Swapping side chains on a minibinder for an OmpR/PhoB-type domain

The target is an OmpR/PhoB-type domain-containing protein from Ideonella, possibly one domain of a longer chain. Domains of this family typically bind DNA in bacterial response regulators.

Target sequence: MLASSAAELSHLPRPAQPLPTASTETATPNTWTLHVGLGQLKAPNGLSRKLSNNERTLLYCLAQQPGEVISAEVLSAQLQIPHENYDKHRIEVIISRLRRNTEQTIGLSLPLFAKRGTGYCVKDIALAD

Starting minibinder, 87 residues: NDDDENLTEDQENSIEFFINILFMLAEALREGELEEKAREYVEFAKKMGFSLREARRYLRRAARRRPEIPNSEELIETFLRIFEELQ

A model of the two together, with the target as the first chain:
Amino acid sequence: MLASSAAELSHLPRPAQPLPTASTETATPNTWTLHVGLGQLKAPNGLSRKLSNNERTLLYCLAQQPGEVISAEVLSAQLQIPHENYDKHRIEVIISRLRRNTEQTIGLSLPLFAKRGTGYCVKDIALAD
Amino acid sequence: NDDDENLTEDQENSIEFFINILFMLAEALREGELEEKAREYVEFAKKMGFSLREARRYLRRAARRRPEIPNSEELIETFLRIFEELQ
């Protein structure tokens, strides 16, 4: 793309970057984005919420291995709970609040799935930072 | 005043939802798209189950909590007008 493209640019001014301008984005795929350092979760509808430290840590652990089931015990270890203090119910509470708070602030269901007796997984959450 | 100190988690989340809405509408205003985006977010708020009275209450609390959002009075007025129109 050489001088002929530049000559055709003699029309109206164009953006410095030939990225799609307003017309193409936000064909919102079903992909969420977790901004781990900021603790921000952005949904496909464009809304976002700030995560608590427990929510961020747990969601990060799950999103690192999409589709893989991670046990409540492994998740507890990521929250730096000593193994002797592991409590599956505590993980269940954090998961439940993560789902509820996300639905109430963003209006979409978090793509987090419980596999009874095994653990949890997520799909369609991309990591950013 | 117990309202500010005893908000339930559900109420806090509702305020945060409407804070989201105000930021999106402020951007829409800057881009000359306020009416279109307000209509979109009114439909979304109705789908979430908010009544007109609830939306007014939470929008005012959201604006008070985030005073840096520009033009919030205009944003709220536009949102609520459209909310009423689309019933």

The site on the target combines a helix, with Arg97, Arg100, Asn101, Gln104 and Thr105 along it, and a strand carrying Leu47 and Ser48. Loops add Asn45, Gly107 and Leu108. It therefore offers positive charge, polar groups and a modest greasy patch.

The binder meets it with two helices. On helix 2, Glu9 and Asp10 form salt bridges with Arg97 and Arg100, Asn13 hydrogen-bonds to Asn101 and Gln104, and Glu16 rests against Thr105. Phe17 covers Leu47 and Thr105, while Asn20 hydrogen-bonds to the backbone of Ser48 and Thr105. On helix 3, Phe44 reaches Leu47 and Gly107, and Met48 reaches Gln104 and Gly107.

Both the structures and the outcomes below are computed, and no binding has been measured in the laboratory. Each step changes the current lead, which is replaced only when a variant is predicted to be better.

Step 1. The swaps are Glu40 to Tyr, on helix 3, and Phe50 to Tyr, in a loop. Neither old residue has a steady contact with the target. The pair is predicted to be strongly advantageous and becomes the current lead. The binder settles into a different pose, where Tyr40 lies against the target's Asn45 while Tyr50 still touches nothing steadily. A broad aromatic ring may suit this polar edge better than a charged chain, but the two swaps are not separated.

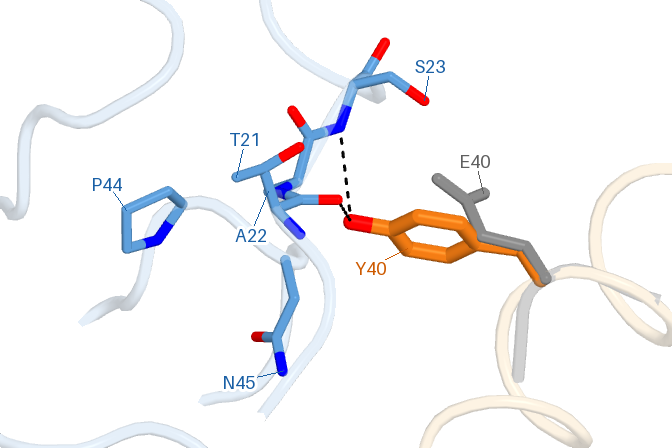
Close-up of Glu40 to Tyr, with the old side chain gray, the new one orange, and target residues Thr21, Ala22, Ser23, Pro44 and Asn45 blue. Dashes in these pictures mark polar contacts in a single prediction; the discussion ignores those that don't recur across predictions.

Step 2. Glu9 to Asp keeps the negative charge on helix 2 but shortens the side chain. In the current lead, Glu9 forms a salt bridge with the target's Arg97. Predicted affinity falls sharply, and the lead stays as it was. Asp9 loses the salt bridge and makes only slight contact with Gln104. The likely reason is reach: the shorter acid seems unable to meet Arg97 in the shifted pose.

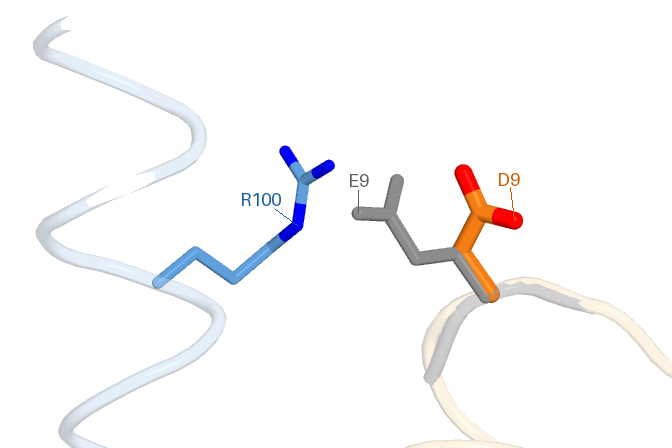
Close-up of Glu9 to Asp, with target residue Arg100.

Step 3. Two swaps come together: Asn6 to Lys on helix 1, and Tyr40 to Thr on helix 3. Asn6 has no steady contact, whereas Tyr40 covers the target's Asn45. The variant is far inferior by the score and is dropped. Lys6 still touches nothing steadily, and Thr40 sits against Pro18 in a different pose. Losing the aromatic ring may contribute, though the swaps cannot be told apart.

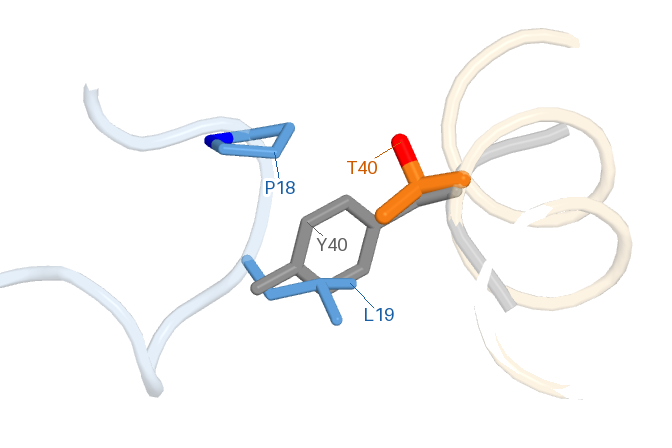
Close-up of Tyr40 to Thr, with target residues Pro18 and Leu19.

Step 4. Ile19 to Ala trims a greasy side chain on helix 2 that has no steady contact with the target. This smaller residue makes a better predicted binder, by a plain margin, and the variant becomes the current lead. Ala19 makes no steady contact either, although the pose shifts. The contacts at this position do not explain the gain.

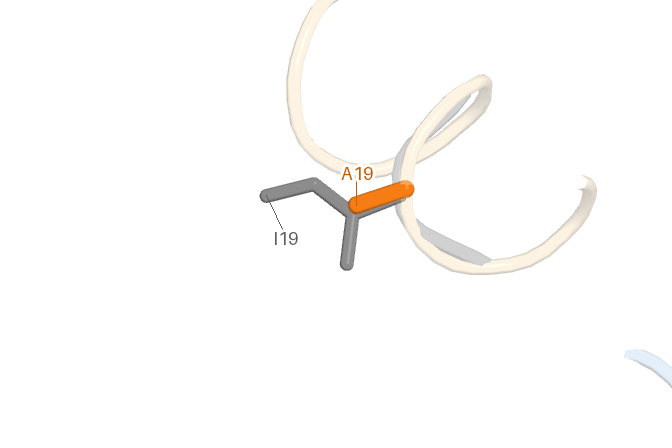
Close-up of Ile19 to Ala, where no target residue is close enough to be drawn.

Step 5. Phe17 to Ser on helix 2 is paired with Tyr40 to Leu on helix 3. Phe17 covers the target's Leu47, Thr105 and Ile106, and Tyr40 covers Asn45. Together the swaps are predicted to be severely damaging, so the lead is unchanged. Ser17 hydrogen-bonds to the backbone of Gln104, and Leu40 has only faint contact with Gly46 and Leu47. One small polar group probably cannot replace the greasy surface of Phe17, but Leu40 may share the blame.

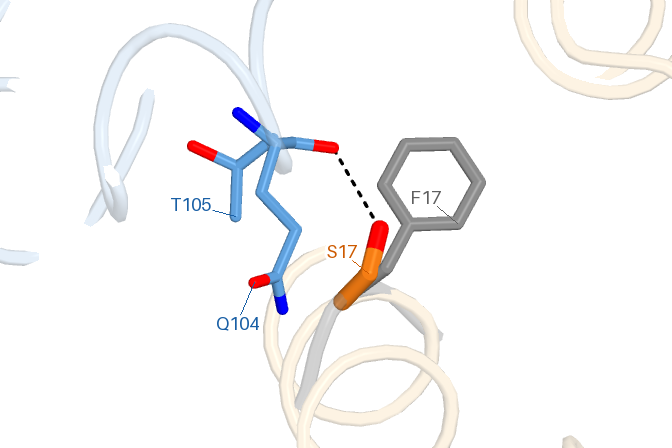
Close-up of Phe17 to Ser, with target residues Gln104 and Thr105.

Step 6. Asp10 to Glu on helix 2 joins Phe44 to Met on helix 3. Asp10 has a salt bridge with the target's Arg100 and a hydrogen bond to Gln104, while Phe44 touches Asn45 and Leu108. The double variant is a poorer predicted binder, and the lead stands. Glu10 only grazes Arg100 and Gln104, Met44 keeps Asn45 alone, and binder residue Ile21 loses Leu47. The weakened charge pairing is a plausible cause, but so is the lost ring.

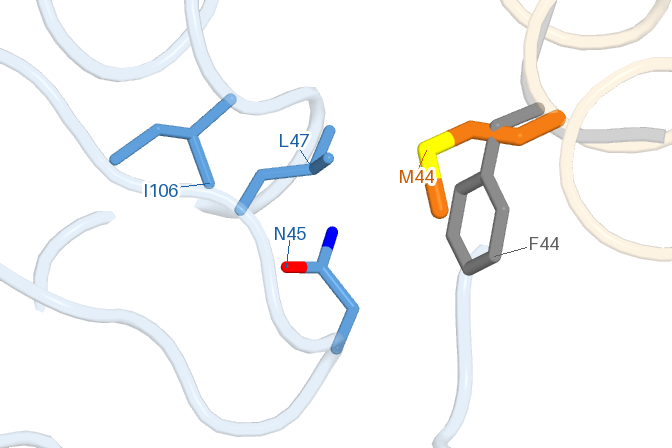
Close-up of Phe44 to Met, with target residues Asn45, Leu47 and Ile106.

Step 7. Glu16 to Leu on helix 2 is tried with Glu68 to Val in a loop. Glu16 rests against the target's Thr105, and Glu68 has no steady contact. By the score this pair is far inferior, and it is not carried forward. The modelled complex is too uncertain for new contacts to be read. Trading a charged group for a greasy one beside polar Thr105 may be unfavorable, although Val68 remains a possible culprit.

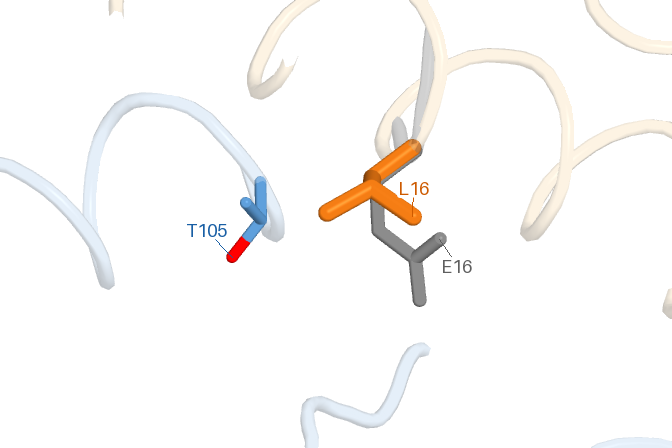
Close-up of Glu16 to Leu, with target residue Thr105.

Step 8. Arg30 to Glu, at a helix 2 position without steady contact, accompanies Phe44 to Leu on helix 3. Phe44 touches the target's Asn45 and Leu108. The pair is predicted to be tolerated, leaving affinity about level, so the lead is kept. Leu44 now meets Gly107 instead, while Asn20 loses contact with Leu47 and its hydrogen bond to the backbone of Thr105, and Ile21 loses Leu47. Leu44 is still greasy, which may help, but the contacts alone would suggest a loss.

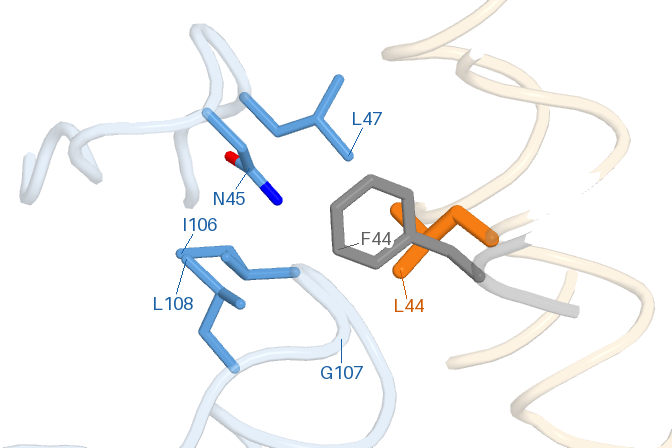
Close-up of Phe44 to Leu, with target residues Asn45, Leu47, Ile106, Gly107 and Leu108.

Step 9. Tyr41 to Ala removes a large side chain from helix 3. Tyr41 hydrogen-bonds to the backbone of the target's Asn45 and covers Leu47. Predicted affinity is much lower without it, and the variant is set aside. Ala41 has no steady contact. Phe44 gains Ile106 and Gly107, but Phe17 loses Leu47 and Ile106, and Ile21 loses Leu47. Tyrosine probably matters here because it joins a polar group to a greasy ring, and alanine has neither.

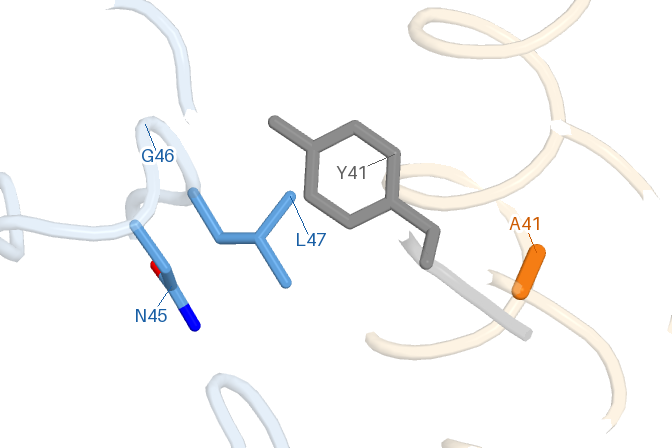
Close-up of Tyr41 to Ala, with target residues Asn45, Gly46 and Leu47.

Step 10. Phe23 to Trp and Arg30 to Tyr both fall on helix 2, at positions with no steady contact. The two aromatic swaps are predicted to be highly damaging, and the lead holds. Neither new residue gains a steady contact. Elsewhere, Phe44 picks up Gly107, while Asn20 loses its hydrogen bond to the backbone of Thr105. That loss may play a part, but it hardly accounts for so large a drop.

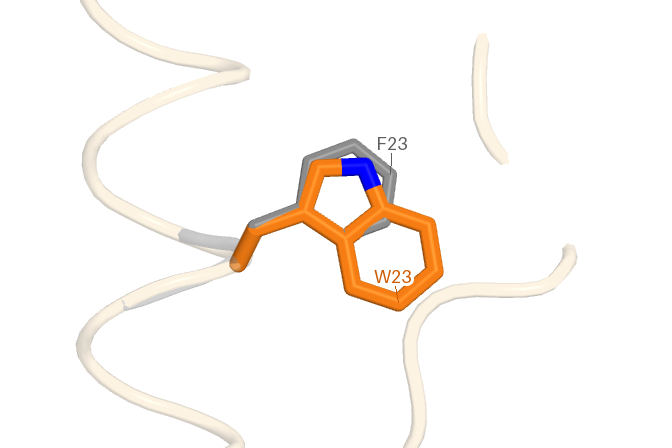
Close-up of Phe23 to Trp, where no target residue is close enough to be drawn.

Step 11. Glu68 to Ser replaces a charged loop residue with a small polar one. Glu68 has no steady contact with the target. The variant is neither superior nor inferior by the score, so the lead remains. Ser68 also lacks steady contact, despite a shift in the pose. A position so little engaged would be expected to matter little.

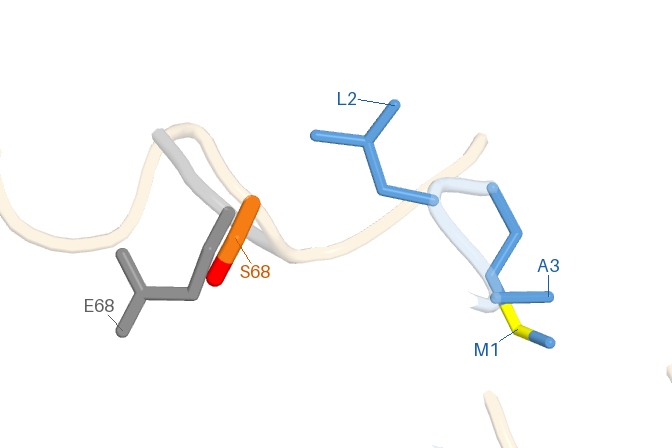
Close-up of Glu68 to Ser, with target residues Met1, Leu2 and Ala3.

Step 12. Two helix 3 swaps are combined: Tyr41 to Met and Met48 to Tyr. Tyr41 hydrogen-bonds to the backbone of the target's Asn45 and covers Leu47, while Met48 touches Gln104 and Gly107. The variant is a far poorer predicted binder and goes no further. Its modelled pose is not reliable enough to show new contacts. Methionine lacks the hydroxyl of Tyr41, a likely cost, but the bulkier Tyr48 could also be at fault.

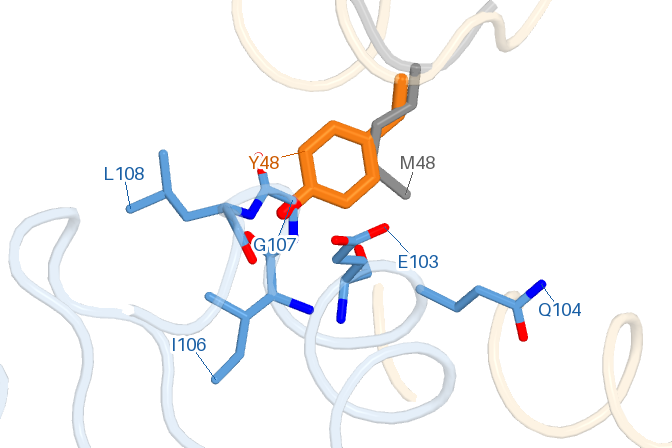
Close-up of Met48 to Tyr, with target residues Glu103, Gln104, Ile106, Gly107 and Leu108.

Step 13. Phe23 to Lys on helix 2 comes with Lys46 to Leu on helix 3. Neither old residue has a steady contact with the target. Predicted affinity rises plainly, and this variant becomes the current lead. Lys23 and Leu46 make no steady contacts either, though the pose shifts. The contacts do not explain the gain, nor do they show which swap brings it.

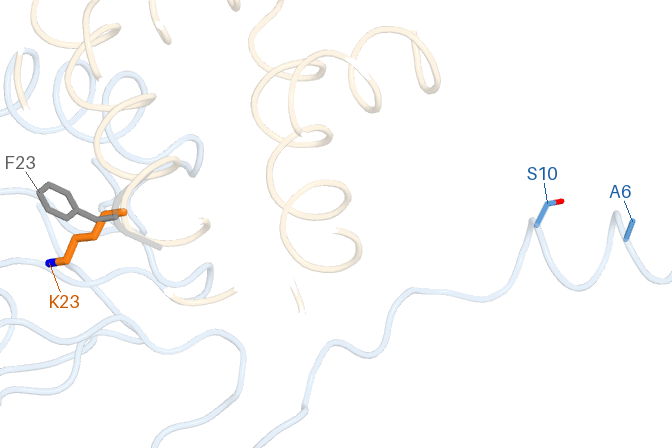
Close-up of Phe23 to Lys, with target residues Ala6 and Ser10.

Step 14. Neighbors on helix 2 change together: Glu16 to Pro and Phe17 to Asn. Glu16 rests against the target's Thr105, and Phe17 covers Leu47, Thr105 and Ile106. This combination is predicted to be severely damaging, and the lead is retained. No dependable pose emerges. Proline tends to disrupt helices and asparagine lacks a greasy ring, so either swap could be responsible.

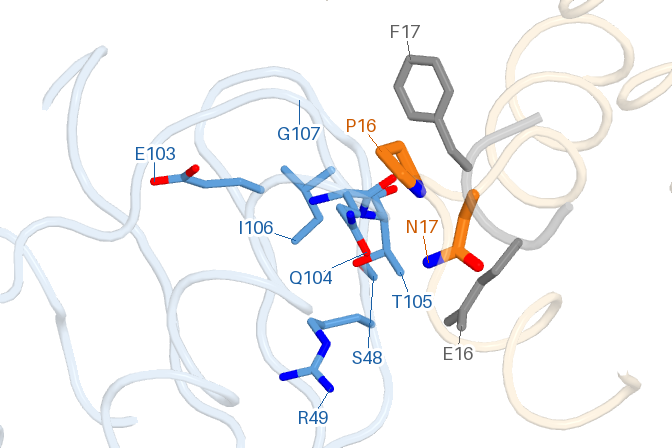
Close-up of Phe17 to Asn and Glu16 to Pro, with target residues Ser48, Arg49, Glu103, Gln104, Thr105, Ile106 and Gly107.

Step 15. Phe44 to Met is now tried alone on helix 3. Phe44 touches the target's Asn45 and Leu108. The swap is inferior by the score, by a plain rather than large margin, and the lead stays. Met44 keeps Asn45 but loses Leu108, and Ile21 loses Leu47. The flexible methionine seems a weaker substitute for the aromatic ring.

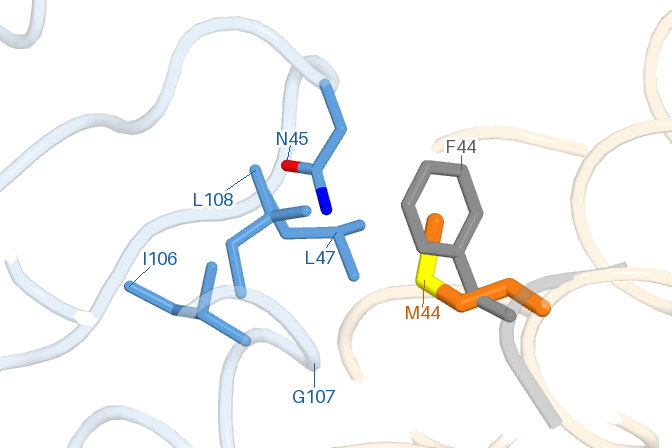
Close-up of Phe44 to Met, with target residues Asn45, Leu47, Ile106, Gly107 and Leu108.

Step 16. Glu9 to Lys and Asn13 to Glu alter two polar positions on helix 2. Glu9 has a salt bridge with the target's Arg97 and a hydrogen bond to Asn101. Asn13 hydrogen-bonds to Asn101 and Gln104 and also touches Thr105. Predicted affinity falls steeply, so the lead is unchanged. The new contacts cannot be read with confidence. Lys9 would bring positive charge towards Arg97, a likely source of repulsion, while the effect of Glu13 is not isolated.

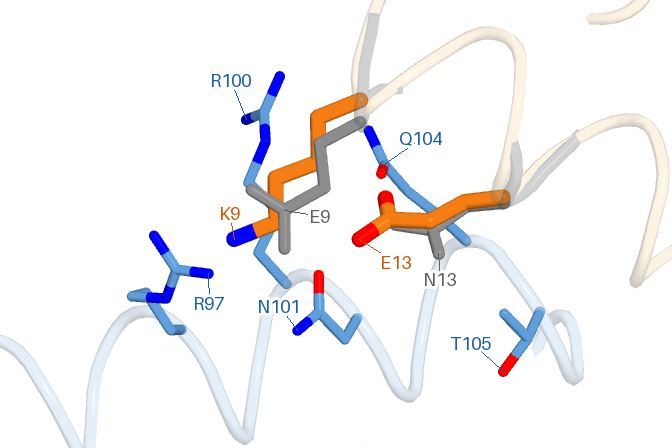
Close-up of Asn13 to Glu and Glu9 to Lys, with target residues Arg97, Arg100, Asn101, Gln104 and Thr105.

Step 17. Asp10 to Tyr on helix 2 is joined by Tyr41 to Ile on helix 3. Asp10 has a salt bridge with the target's Arg100 and a hydrogen bond to Gln104; Tyr41 hydrogen-bonds to the backbone of Asn45 and covers Leu47. The pair is predicted to be heavily damaging and is rejected. In a different pose, Tyr10 has just a light touch on Gln104, and Ile41 has no steady contact. Both swaps discard polar groups that had partners, so both may contribute.

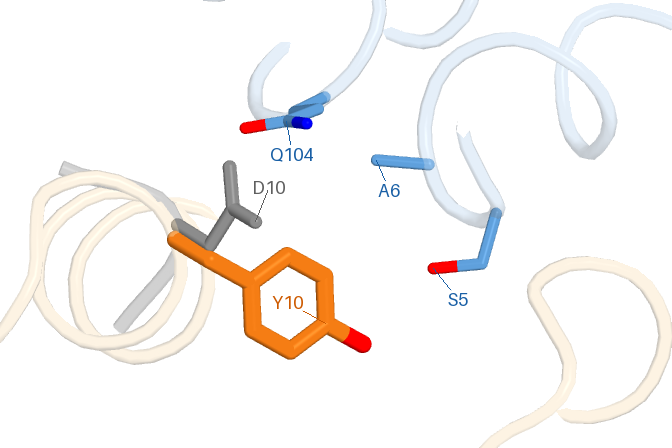
Close-up of Asp10 to Tyr, with target residues Ser5, Ala6 and Gln104.

Step 18. Glu9 to Gln and Phe17 to Thr are both on helix 2. Glu9 pairs with the target's Arg97 and hydrogen-bonds to Asn101, and Phe17 covers Leu47, Thr105 and Ile106. The double variant is far inferior by the score, and the lead is kept. Its pose is too uncertain to interpret. Gln9 has no charge for Arg97 and Thr17 offers much less greasy surface, but their shares cannot be separated.

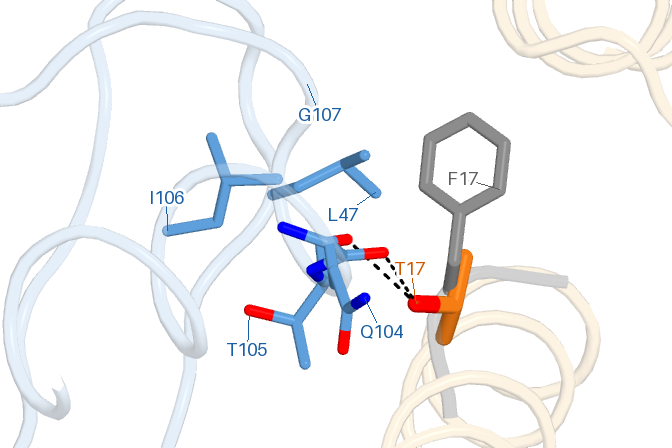
Close-up of Phe17 to Thr, with target residues Leu47, Gln104, Thr105, Ile106 and Gly107.

The overall best is the lead from step 13, predicted to be a far better binder than the start. It carries Ala19, Lys23, Tyr40, Leu46 and Tyr50.

Final design: NDDDENLTEDQENSIEFFANILKMLAEALREGELEEKARYYVEFALKMGYSLREARRYLRRAARRRPEIPNSEELIETFLRIFEELQ

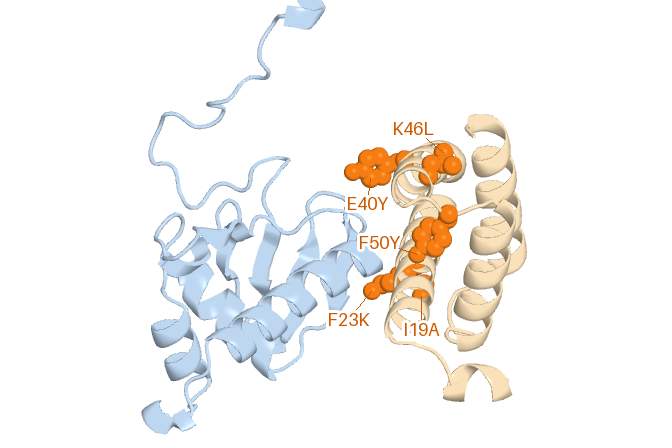
The whole final complex, with the target pale blue, the binder pale orange, and the side chains that differ from the start shown as orange spheres.

What this target wants from a binder

The predictions favor acids facing the target's arginines. Position 9 wants glutamate to pair with Arg97, and even aspartate alone is predicted to be much worse. Aspartate at position 10 pairs with Arg100, but its replacements were tried only alongside other swaps, so its own weight is less certain. The same caution applies to Asn13, which bonds to Asn101 and Gln104, and to Glu16 beside Thr105.

The greasy patch around Leu47, Thr105 and Ile106 favors a large aromatic at position 17. Serine, asparagine and threonine all accompany large predicted losses there, though never alone. Position 41 favors tyrosine, which serves both Leu47 and the backbone of Asn45, and alanine alone is sharply worse. Position 44 is more forgiving: methionine costs something, while leucine is tolerated in company with another swap. Tyrosine at position 40 looks favorable against Asn45, and Met48 is best left in place, but neither is isolated.

Away from the contacts, alanine at position 19 helps by itself, and serine at position 68 is neutral. The gain from Lys23 with Leu46 belongs to the pair. What to avoid is shortening or reversing the charge at position 9, stripping the ring from position 41 and, more tentatively, putting small polar residues at position 17 or proline within helix 2. Positions without contacts also deserve care, since the predictions there can move strongly for reasons the contacts do not show.